Side-chain recognition between a nanobody and a VWA7 N-terminal domain-containing protein

The target is a VWA7 N-terminal domain-containing protein from the Terrabacteria group.

Target sequence: MHAQYHTALIRKALEADFTETALGEVIAANLGQDALRYQLGNKPHFHCDNNKIAESLAYVEEEHAVIAAVAATIAAEADGAQMRAALGHLFHTVQDFYAHSNYVDLWLESQRGRPRPPAEEIDGLVPGLLGHPGLRTGTFVMWRDLIYYVPLLGKLARRIYVSPESHEAMNLDGPERGWKFWYAYAAAYQRTCAEYQRAVATVRTAGGEAALQAFWGQA

Starting nanobody, numbered sequentially rather than by an antibody scheme: QVQLVESGGGLVQAGGSLRLSCAASGRTSSTFGMGWFRQAPGKERESVAAIRFVGDRTHYADSVKGRFTISRDNSKNTVYLQMNSLKPEDTAVYYCAASRGLSTRDESDYQYWGQGTQVTVSS

Structure prediction before any mutation:
């Protein structure tokens, strides 16, 4: 998902609670997961790529555990920043899940037998779809996916062969990918809200209202 | 899908009180806020109060602040609007609404709407 849409989802979910400085830290940590060193380091679970759904979910759980551990200690300004960085990281992973998977396709299939619902009606949190045996993310295979980046060869490969599971075929990173992007965006927003609600509960349970004020940058 | 059912409207004298209830059913786990709107005859529908399900944070229209209280029963998927010190200008159809996100300030933030309940405040 492109940086401007990650940013928009985070602002929409968090702006009522976080100071502008603290919100900026969440956004900076979120966008930092697109750094080239992570992509070249073959870390597809940061972006929910290469059918790494289980590893991506484990990464999200690890970032929630960081939030819990930091909230349980003596609150300091640096501790608030650590919690916000972890939140930004896990948001990037869950937001990219909807952009890089077939979740939207599975949901639209489940809606057959009625007129196609508008994008804002998508349910991004359906347990049967999140656990669906057909749920997949894009697969990056070096030689296969690199051919799409060579202008002439990429064009030829698209005419002859596009794997349904390739990163190029599943990519809903922006509205230029077509109308399904807005379904992915709406689902990602709901998931961002759900993960944030969980994070607030985690911080309150582990460190009370003082930890929440530090989390929001108001301490 | 989420269904919303309002109750508790009626006729009351100025200075009186009413308590509106909004029961949510269906896929309520995918909603993150609820609010109350009102529409008086010949006027546009306006926000009255909202509650965000993160920390149960609330906000109110200036015209009702200090008189109205929004609250949530976490165990029953129900939101209440306690309306005290009612004035004739509070006369309207009151609508419950639910949001699939944490934005609750604008009418466009809400995807689910109740049928409305009439509140009439007599002089």
């Amino acid at each position: 998902m492109h940086a401007q849409y990650h940013t928009a989802l985070i602002r929409k979910a968090l702006e009522a609670d976080f100071t502008e400085t603290a919100l900026g830290e969440v956004i900076a940590a979120n966008l930092g997961q697109d750094a080239l060193r992570y992509q070249l380091g073959n870390k597809p679970h940061f972006h929910c790529d290469n059918n790494k759904i289980a590893e991506s979910l484990a990464y999200v759980e690890e970032e929630h555990a960081v939030i819990a551990a930091v909230a349980a200690t003596i609150a300091a300004e640096a501790d608030g920043a650590q919690m916000r960085a972890a939140l930004g990281h896990l948001f990037h992973t869950v937001q990219d899940f909807y952009a890089h998977s077939n979740y939207v396709d599975l949901w639209l299939e489940s809606q057959r037998g009625r007129p196609r619902p508008p994008a804002e009606e998508i349910d991004g949190l359906v347990p049967g779809l999140l656990g669906h045996p057909g749920l997949r993310t894009g697969t990056f295979v070096m030689w296969r996916d690199l051919i799409y980046y060579v202008p002439l060869l990429g064009k030829l490969a698209r005419r002859i062969y596009v794997s349904p599971e390739s990163h190029e075929a599943m990519n809903l990173d922006g509205p230029e990918r077509g109308w399904k992007f807005w379904y992915a965006y709406a689902a990602a927003y709901q998931r961002t809200c759900a993960e944030y609600q969980r994070a607030v509960a985690t911080v309150r349970t582990a460190g009370g209202e003082a930890a929440l004020q530090a989390f929001w940058g108001q301490a | 899908q989420v269904q919303l059912v309002e109750s508790g409207g009626g006729l009351v004298q100025a200075g009186g009180s009413l308590r509106l209830s909004c029961a949510a059913s269906g896929r309520t786990s995918s909603t993150f806020g609820m609010g109350w709107f009102r529409q008086a005859p010949g006027k546009e529908r306006e926000s009255v109060a909202a509650i965000r399900f993160v920390g149960d944070r609330t906000h109110y229209a200036d015209s009702v602040k200090g008189r109205f209280t929004i609250s949530r029963d976490n165990s029953k998927n129900t939101v209440y609007l306690q309306m005290n010190s009612l004035k004739p200008e509070d006369t309207a159809v009151y609508y419950c609404a639910a949001s699939r996100g944490l934005s609750t300030r604008d009418e466009s933030d809400y995807q689910y709407w109740g049928q409305g309940t009439q509140v009439t405040v007599s002089s």

Every structure and every effect on binding described here is a computational prediction, not a measurement.

The first step makes Gly55Arg in the binder's CDR2, where the glycine grazes target Arg204. The mutation leaves predicted binding about unchanged. The arginine forms a salt bridge with target Asp17 and rests against Trp216, gains perhaps offset by the cost of ordering a flexible side chain. The starting design remains the template, the best design so far and the basis of the next step.

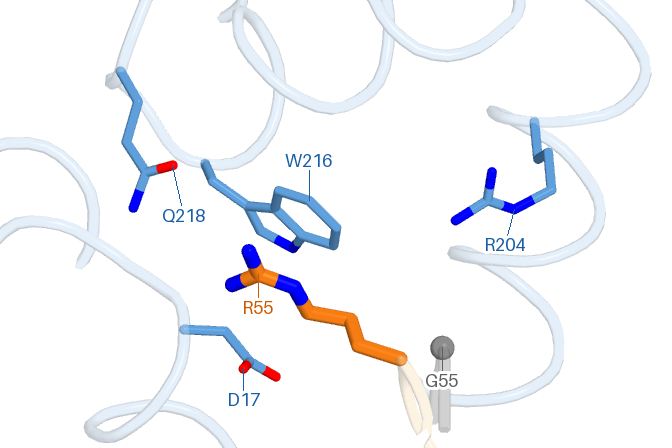
Gly55Arg, with the old residue in gray, the new in orange, and target Asp17, Arg204, Trp216 and Gln218 in blue. Throughout, dashed lines are the polar contacts of just the one model drawn; the text follows the consensus of the predictions, so the two can differ.

Ser30Ile/Gly55Ala changes the same glycine and a CDR1 serine that brushes target Asp123 and Leu125. With this pair, engagement will likely be enhanced, and the variant becomes the template. Ile30 lies against target Leu125 and Ala55 against target Trp216. Both add nonpolar contact, so either or both could supply the gain.

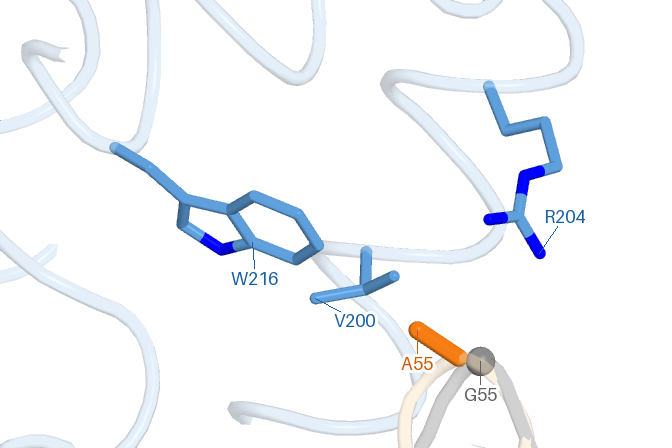
Gly55Ala beside target Val200, Arg204 and Trp216.

Ser29Tyr/Ser103Gly replaces serines in CDR1 and CDR3 that lightly touch target Leu125 and Lys12, respectively. Predicted affinity turns out far lower. Tyr29 hydrogen-bonds to target Asp123 and meets Leu125, but binder Arg27 loses its bond to that leucine's backbone, and Gly103 has no lasting contact. The tyrosine may disturb CDR1, or the glycine may loosen CDR3.

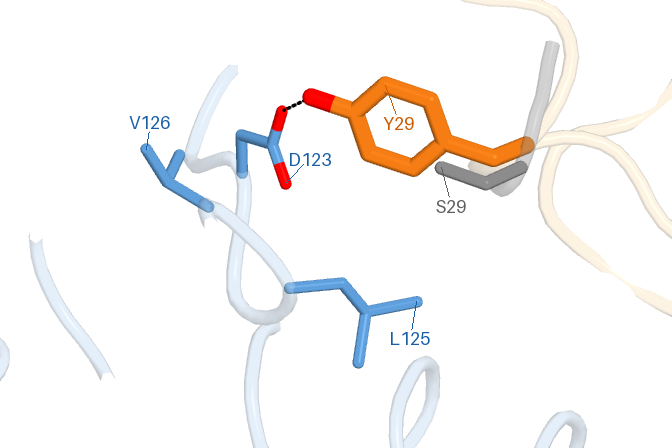
Ser29Tyr beside target Asp123, Leu125 and Val126.

Phe32Tyr/Leu102Phe enlarges two residues facing a target helix. CDR1 Phe32 covers target Gln190, Cys193 and Ala194, while CDR3 Leu102 meets target Ala13, Cys193 and Tyr196 and bonds through its backbone to Tyr189. Together, the mutations appear to disfavor modelled binding strongly. Both rings still reach target Cys193, but Phe102 lacks the Ala13 and Tyr189 contacts, suggesting that the extra bulk fits poorly.

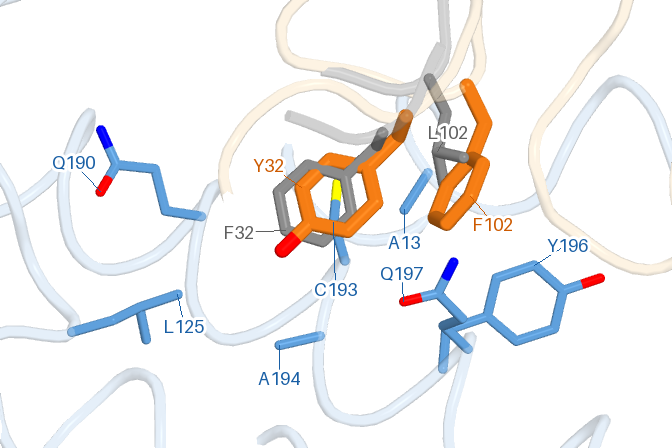
Phe32Tyr/Leu102Phe among target Ala13, Cys193, Ala194, Tyr196 and Gln197.

Phe32Met/Ser103Ile alters the same helix-facing phenylalanine and the serine near target Lys12. For this variant, binding is expected to deteriorate sharply. No reliable bound arrangement emerges, so contacts cannot show whether the missing ring or the added branched side chain is responsible.

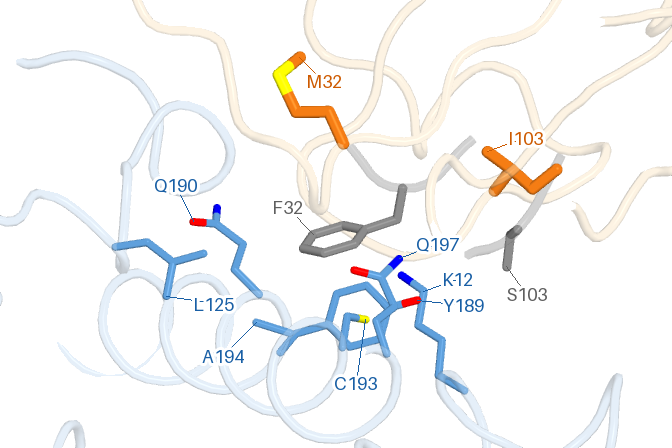
Phe32Met/Ser103Ile with target Lys12, Tyr189, Gln190 and Cys193.

Phe32Asn changes only the ring over target Gln190, Cys193 and Ala194. The computed interface is far worse than the template's. Asn32 retains contact with target Cys193 and hydrogen-bonds to Gln197, but a small amide apparently cannot replace a broad hydrophobic face.

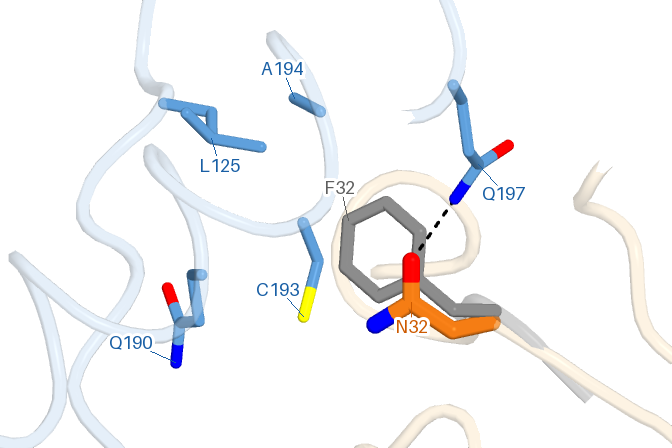
Phe32Asn beside target Gln190, Cys193, Ala194 and Gln197.

Phe53Pro replaces a CDR2 residue that just reaches target Gln197. It greatly weakens predicted binding. Proline settles against that glutamine, yet CDR1 contacts rearrange, with binder Ser29 engaging target Asp123 and Leu125 in place of binder Arg27. Proline restricts the backbone and lacks an amide hydrogen, which may alter how the loops sit.

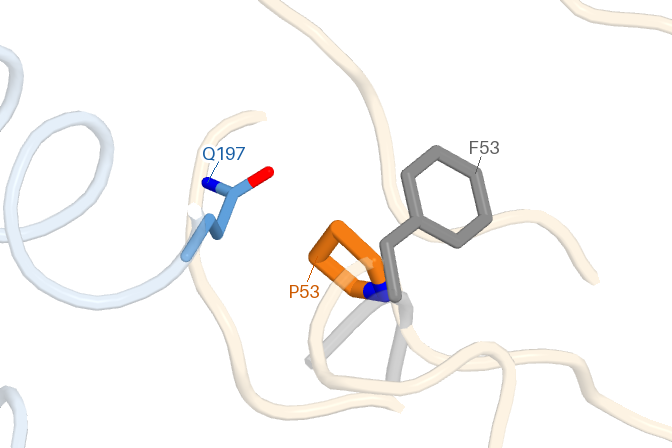
Phe53Pro beside target Gln197.

Phe32Glu/Gly101Ile changes the helix-facing ring and a CDR3 glycine that skims target Tyr189 and Cys193. If the binder takes on both, engagement is predicted to be severely impaired. The complex is too uncertain to read for contacts, although a buried charge and crowding are both plausible causes.

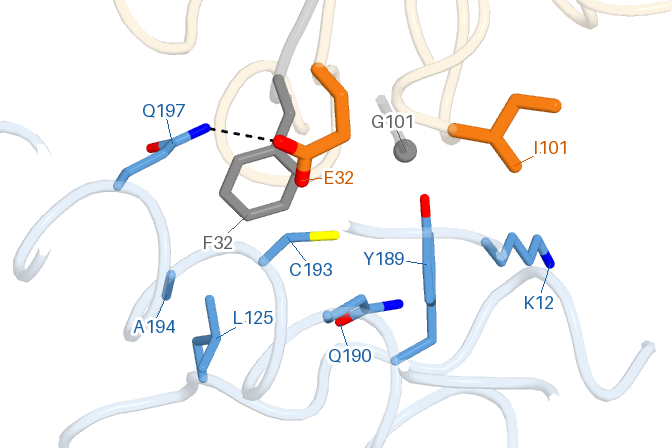
Phe32Glu/Gly101Ile with target Tyr189, Gln190, Cys193 and Ala194.

Leu102Ile reshapes the side chain lying on target Ala13, Cys193 and Tyr196. Computed affinity comes out about the same, and the template stays. Isoleucine keeps the first two contacts and the backbone bond to target Tyr189, suggesting that an aliphatic group of this size suffices.

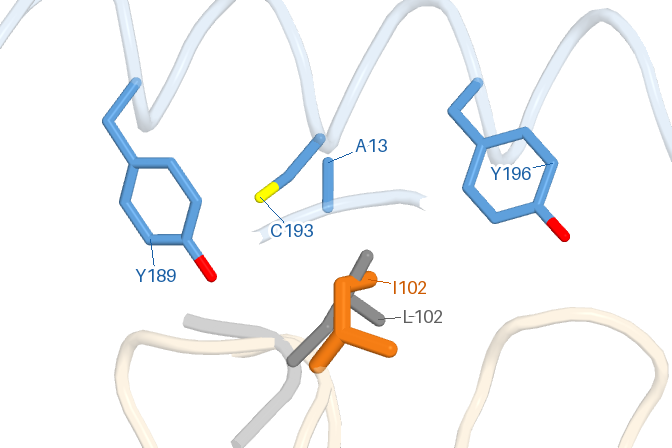
Leu102Ile among target Ala13, Tyr189, Cys193 and Tyr196.

Val54Lys replaces a CDR2 valine seated against target Tyr196, Gln197 and Val200. On its own, the mutation appears highly unfavorable to predicted binding. No dependable placement of the binder results; a long, charged side chain presumably suits this largely nonpolar patch poorly.

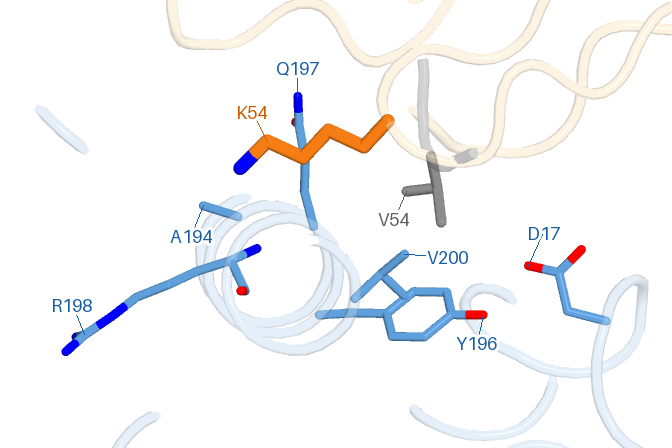
Val54Lys, laid onto the template's pose, near target Tyr196, Gln197 and Val200.

Thr31Ile/Arg100Lys changes a CDR1 threonine with no persistent contact and a CDR3 arginine that bonds to the backbone of target Glu120 and Ile122 and leans on Glu121. For this variant, modelled binding improves, and both mutations enter the template. Lys100 keeps both bonds, while Ile31 still has no steady partner. Binder Phe32 trades target Gln190 for Leu125 and Gln197, and binder Arg52 gains a bond to the backbone of target Ala13. The benefit may be indirect and cannot be assigned to either mutation.

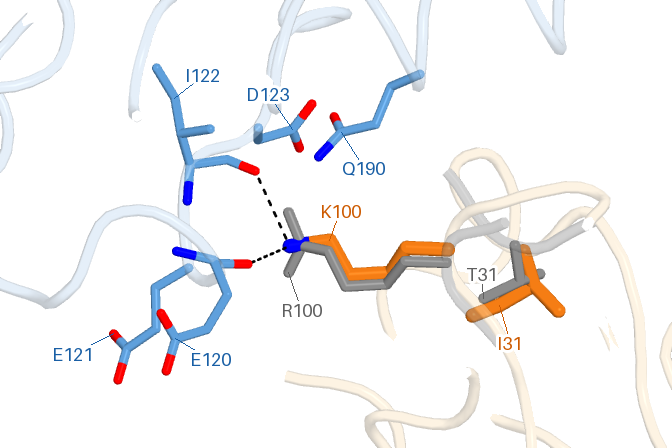
Thr31Ile/Arg100Lys with target Glu120, Glu121, Ile122, Asp123 and Gln190.

Phe32Tyr/Lys100His alters the ring now on target Leu125, Cys193, Ala194 and Gln197, and the lysine bonded to target Glu120 and Ile122. The predicted interface falls far below the template's. Tyr32 keeps the same neighbors, whereas His100 exchanges the bond to target Ile122 for one to Gln190. Histidine's shorter reach and usual lack of charge may matter, though tyrosine's hydroxyl could also contribute.

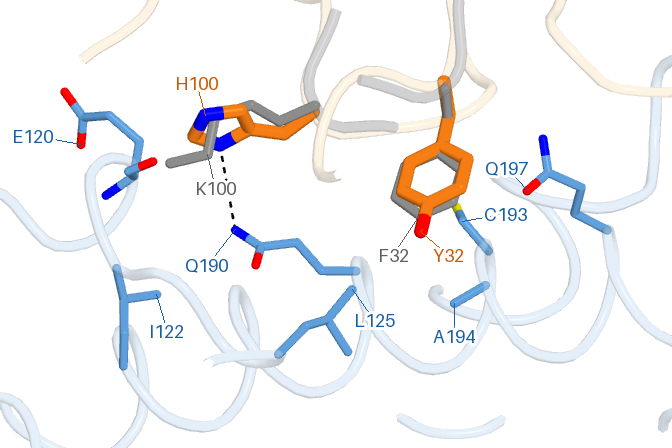
Phe32Tyr/Lys100His with target Glu120, Ile122, Leu125, Gln190 and Cys193.

Lys100Glu reverses the charge facing the backbone of target Glu120 and Ile122. It weakens computed binding by a wide margin. Both hydrogen bonds vanish, leaving Glu100 only glancing contacts. A carboxylate cannot donate to backbone carbonyls and is probably repelled by this acidic loop.

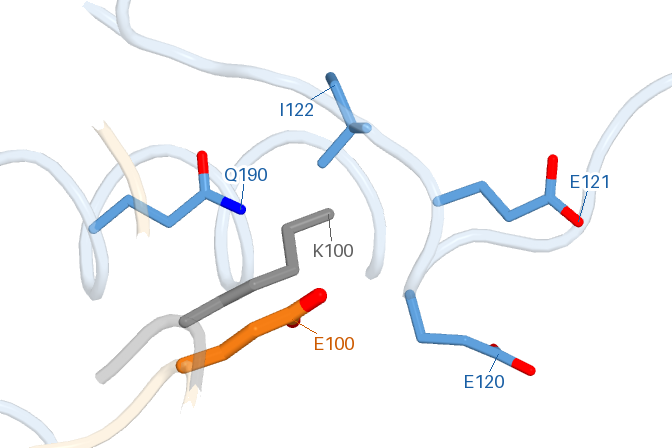
Lys100Glu beside target Glu120, Glu121, Ile122 and Gln190.

Gly101Ser adds a small side chain where glycine grazes target Tyr189 and Cys193. Engagement is expected to be roughly preserved, and the template keeps its glycine. Ser101 rests on target Tyr189 while contacts elsewhere are traded, so there seems to be room for serine but little advantage.

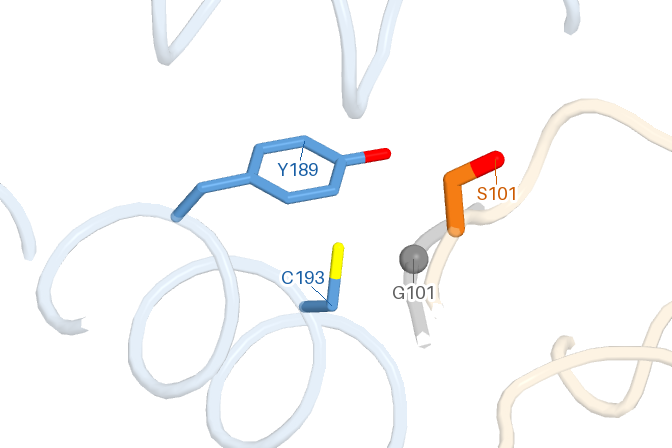
Gly101Ser beside target Tyr189 and Cys193.

Arg105Asp reverses the charge of a CDR3 residue with no stable target contact. Predicted affinity proves lower. Asp105 also finds no partner, and binder Arg52, Arg57 and Ser103 lose contacts along the target stretch from Lys12 to Asp17. Repulsion from target Glu15 and Asp17 is a possible cause.

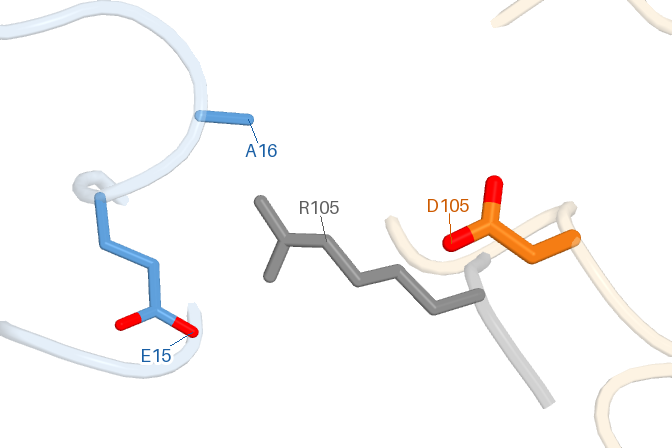
Arg105Asp near target Glu15 and Ala16.

Gly33Ala adds a methyl group at a CDR1 position that makes no steady contact. By itself, it appears to favor modelled binding, and it joins the template. Ala33 likewise stays off the target, although binder Lys100 now meets target Gln190. The contacts explain little; alanine may steady the backbone beside binder Phe32.

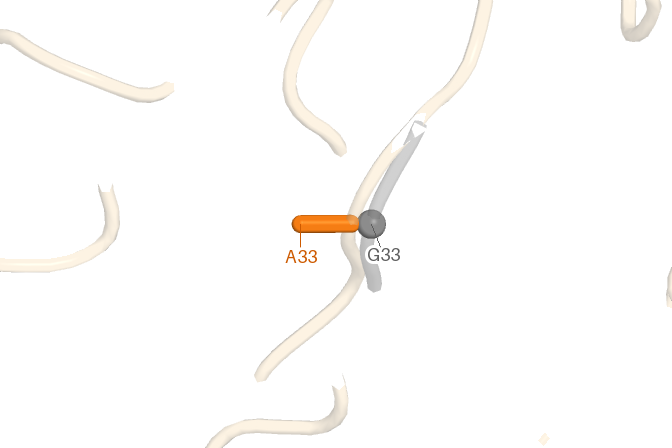
Gly33Ala, with no target residue close enough to be drawn.

Arg52Val/Val54Ser changes two CDR2 residues. The arginine pairs with target Asp17, touches Ala16 and bonds to the Ala13 backbone, while the valine lies on target Tyr196 and Gln197. For this variant, predicted binding deteriorates greatly. Val52 holds none of the arginine's contacts, Ser54 keeps only target Gln197, and binder Arg105 loses a salt bridge that it makes to target Glu15 in the current template. Lost charge pairing and lost nonpolar contact may both contribute.

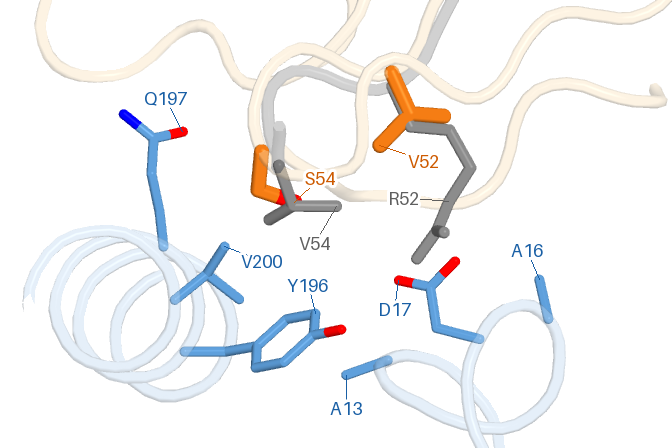
Arg52Val/Val54Ser with target Ala13, Ala16, Asp17, Tyr196 and Gln197.

The best design overall carries Ser30Ile/Thr31Ile/Gly33Ala/Gly55Ala/Arg100Lys. Its interface is confidently modelled, and its predicted binding is far better than that of the starting nanobody.

Final sequence: QVQLVESGGGLVQAGGSLRLSCAASGRTSIIFAMGWFRQAPGKERESVAAIRFVADRTHYADSVKGRFTISRDNSKNTVYLQMNSLKPEDTAVYYCAASKGLSTRDESDYQYWGQGTQVTVSS

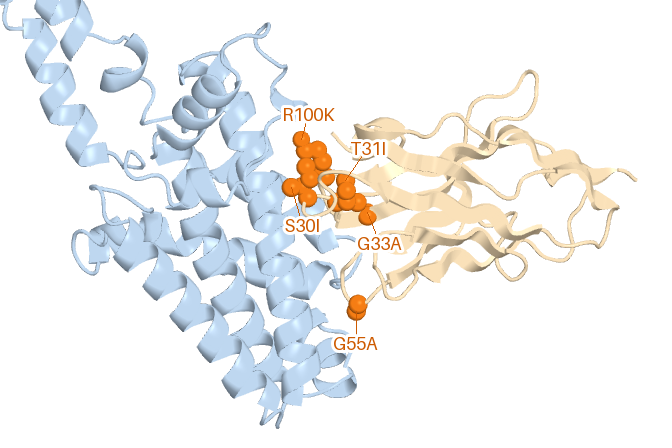
The final complex, with the target in pale blue, the binder in pale orange and the side chains that differ from the start as orange spheres.

The predictions favor a binder that covers the target helix around Cys193, Tyr196 and Gln197 with hydrophobic side chains: phenylalanine at binder position 32, valine at 54, and leucine or isoleucine at 102. Positive charges surround this core. Binder Arg27 pairs with target Asp123, binder Arg52 and Arg57 with target Asp17, and binder Arg105 with target Glu15, while lysine or arginine at binder position 100 donates hydrogen bonds to the target backbone from Glu120 to Ile122.

The favored refinements to the binder are modest in size: Ala33 alone, Ile30 with Ala55, and Ile31 with Lys100. The predictions argue against a small polar residue at 32, proline at 53, lysine at 54 and acidic residues at 100 or 105. Tyrosine, methionine or glutamate at 32, phenylalanine at 102 and removal of Arg52 are also suspect, although each appears only alongside another mutation.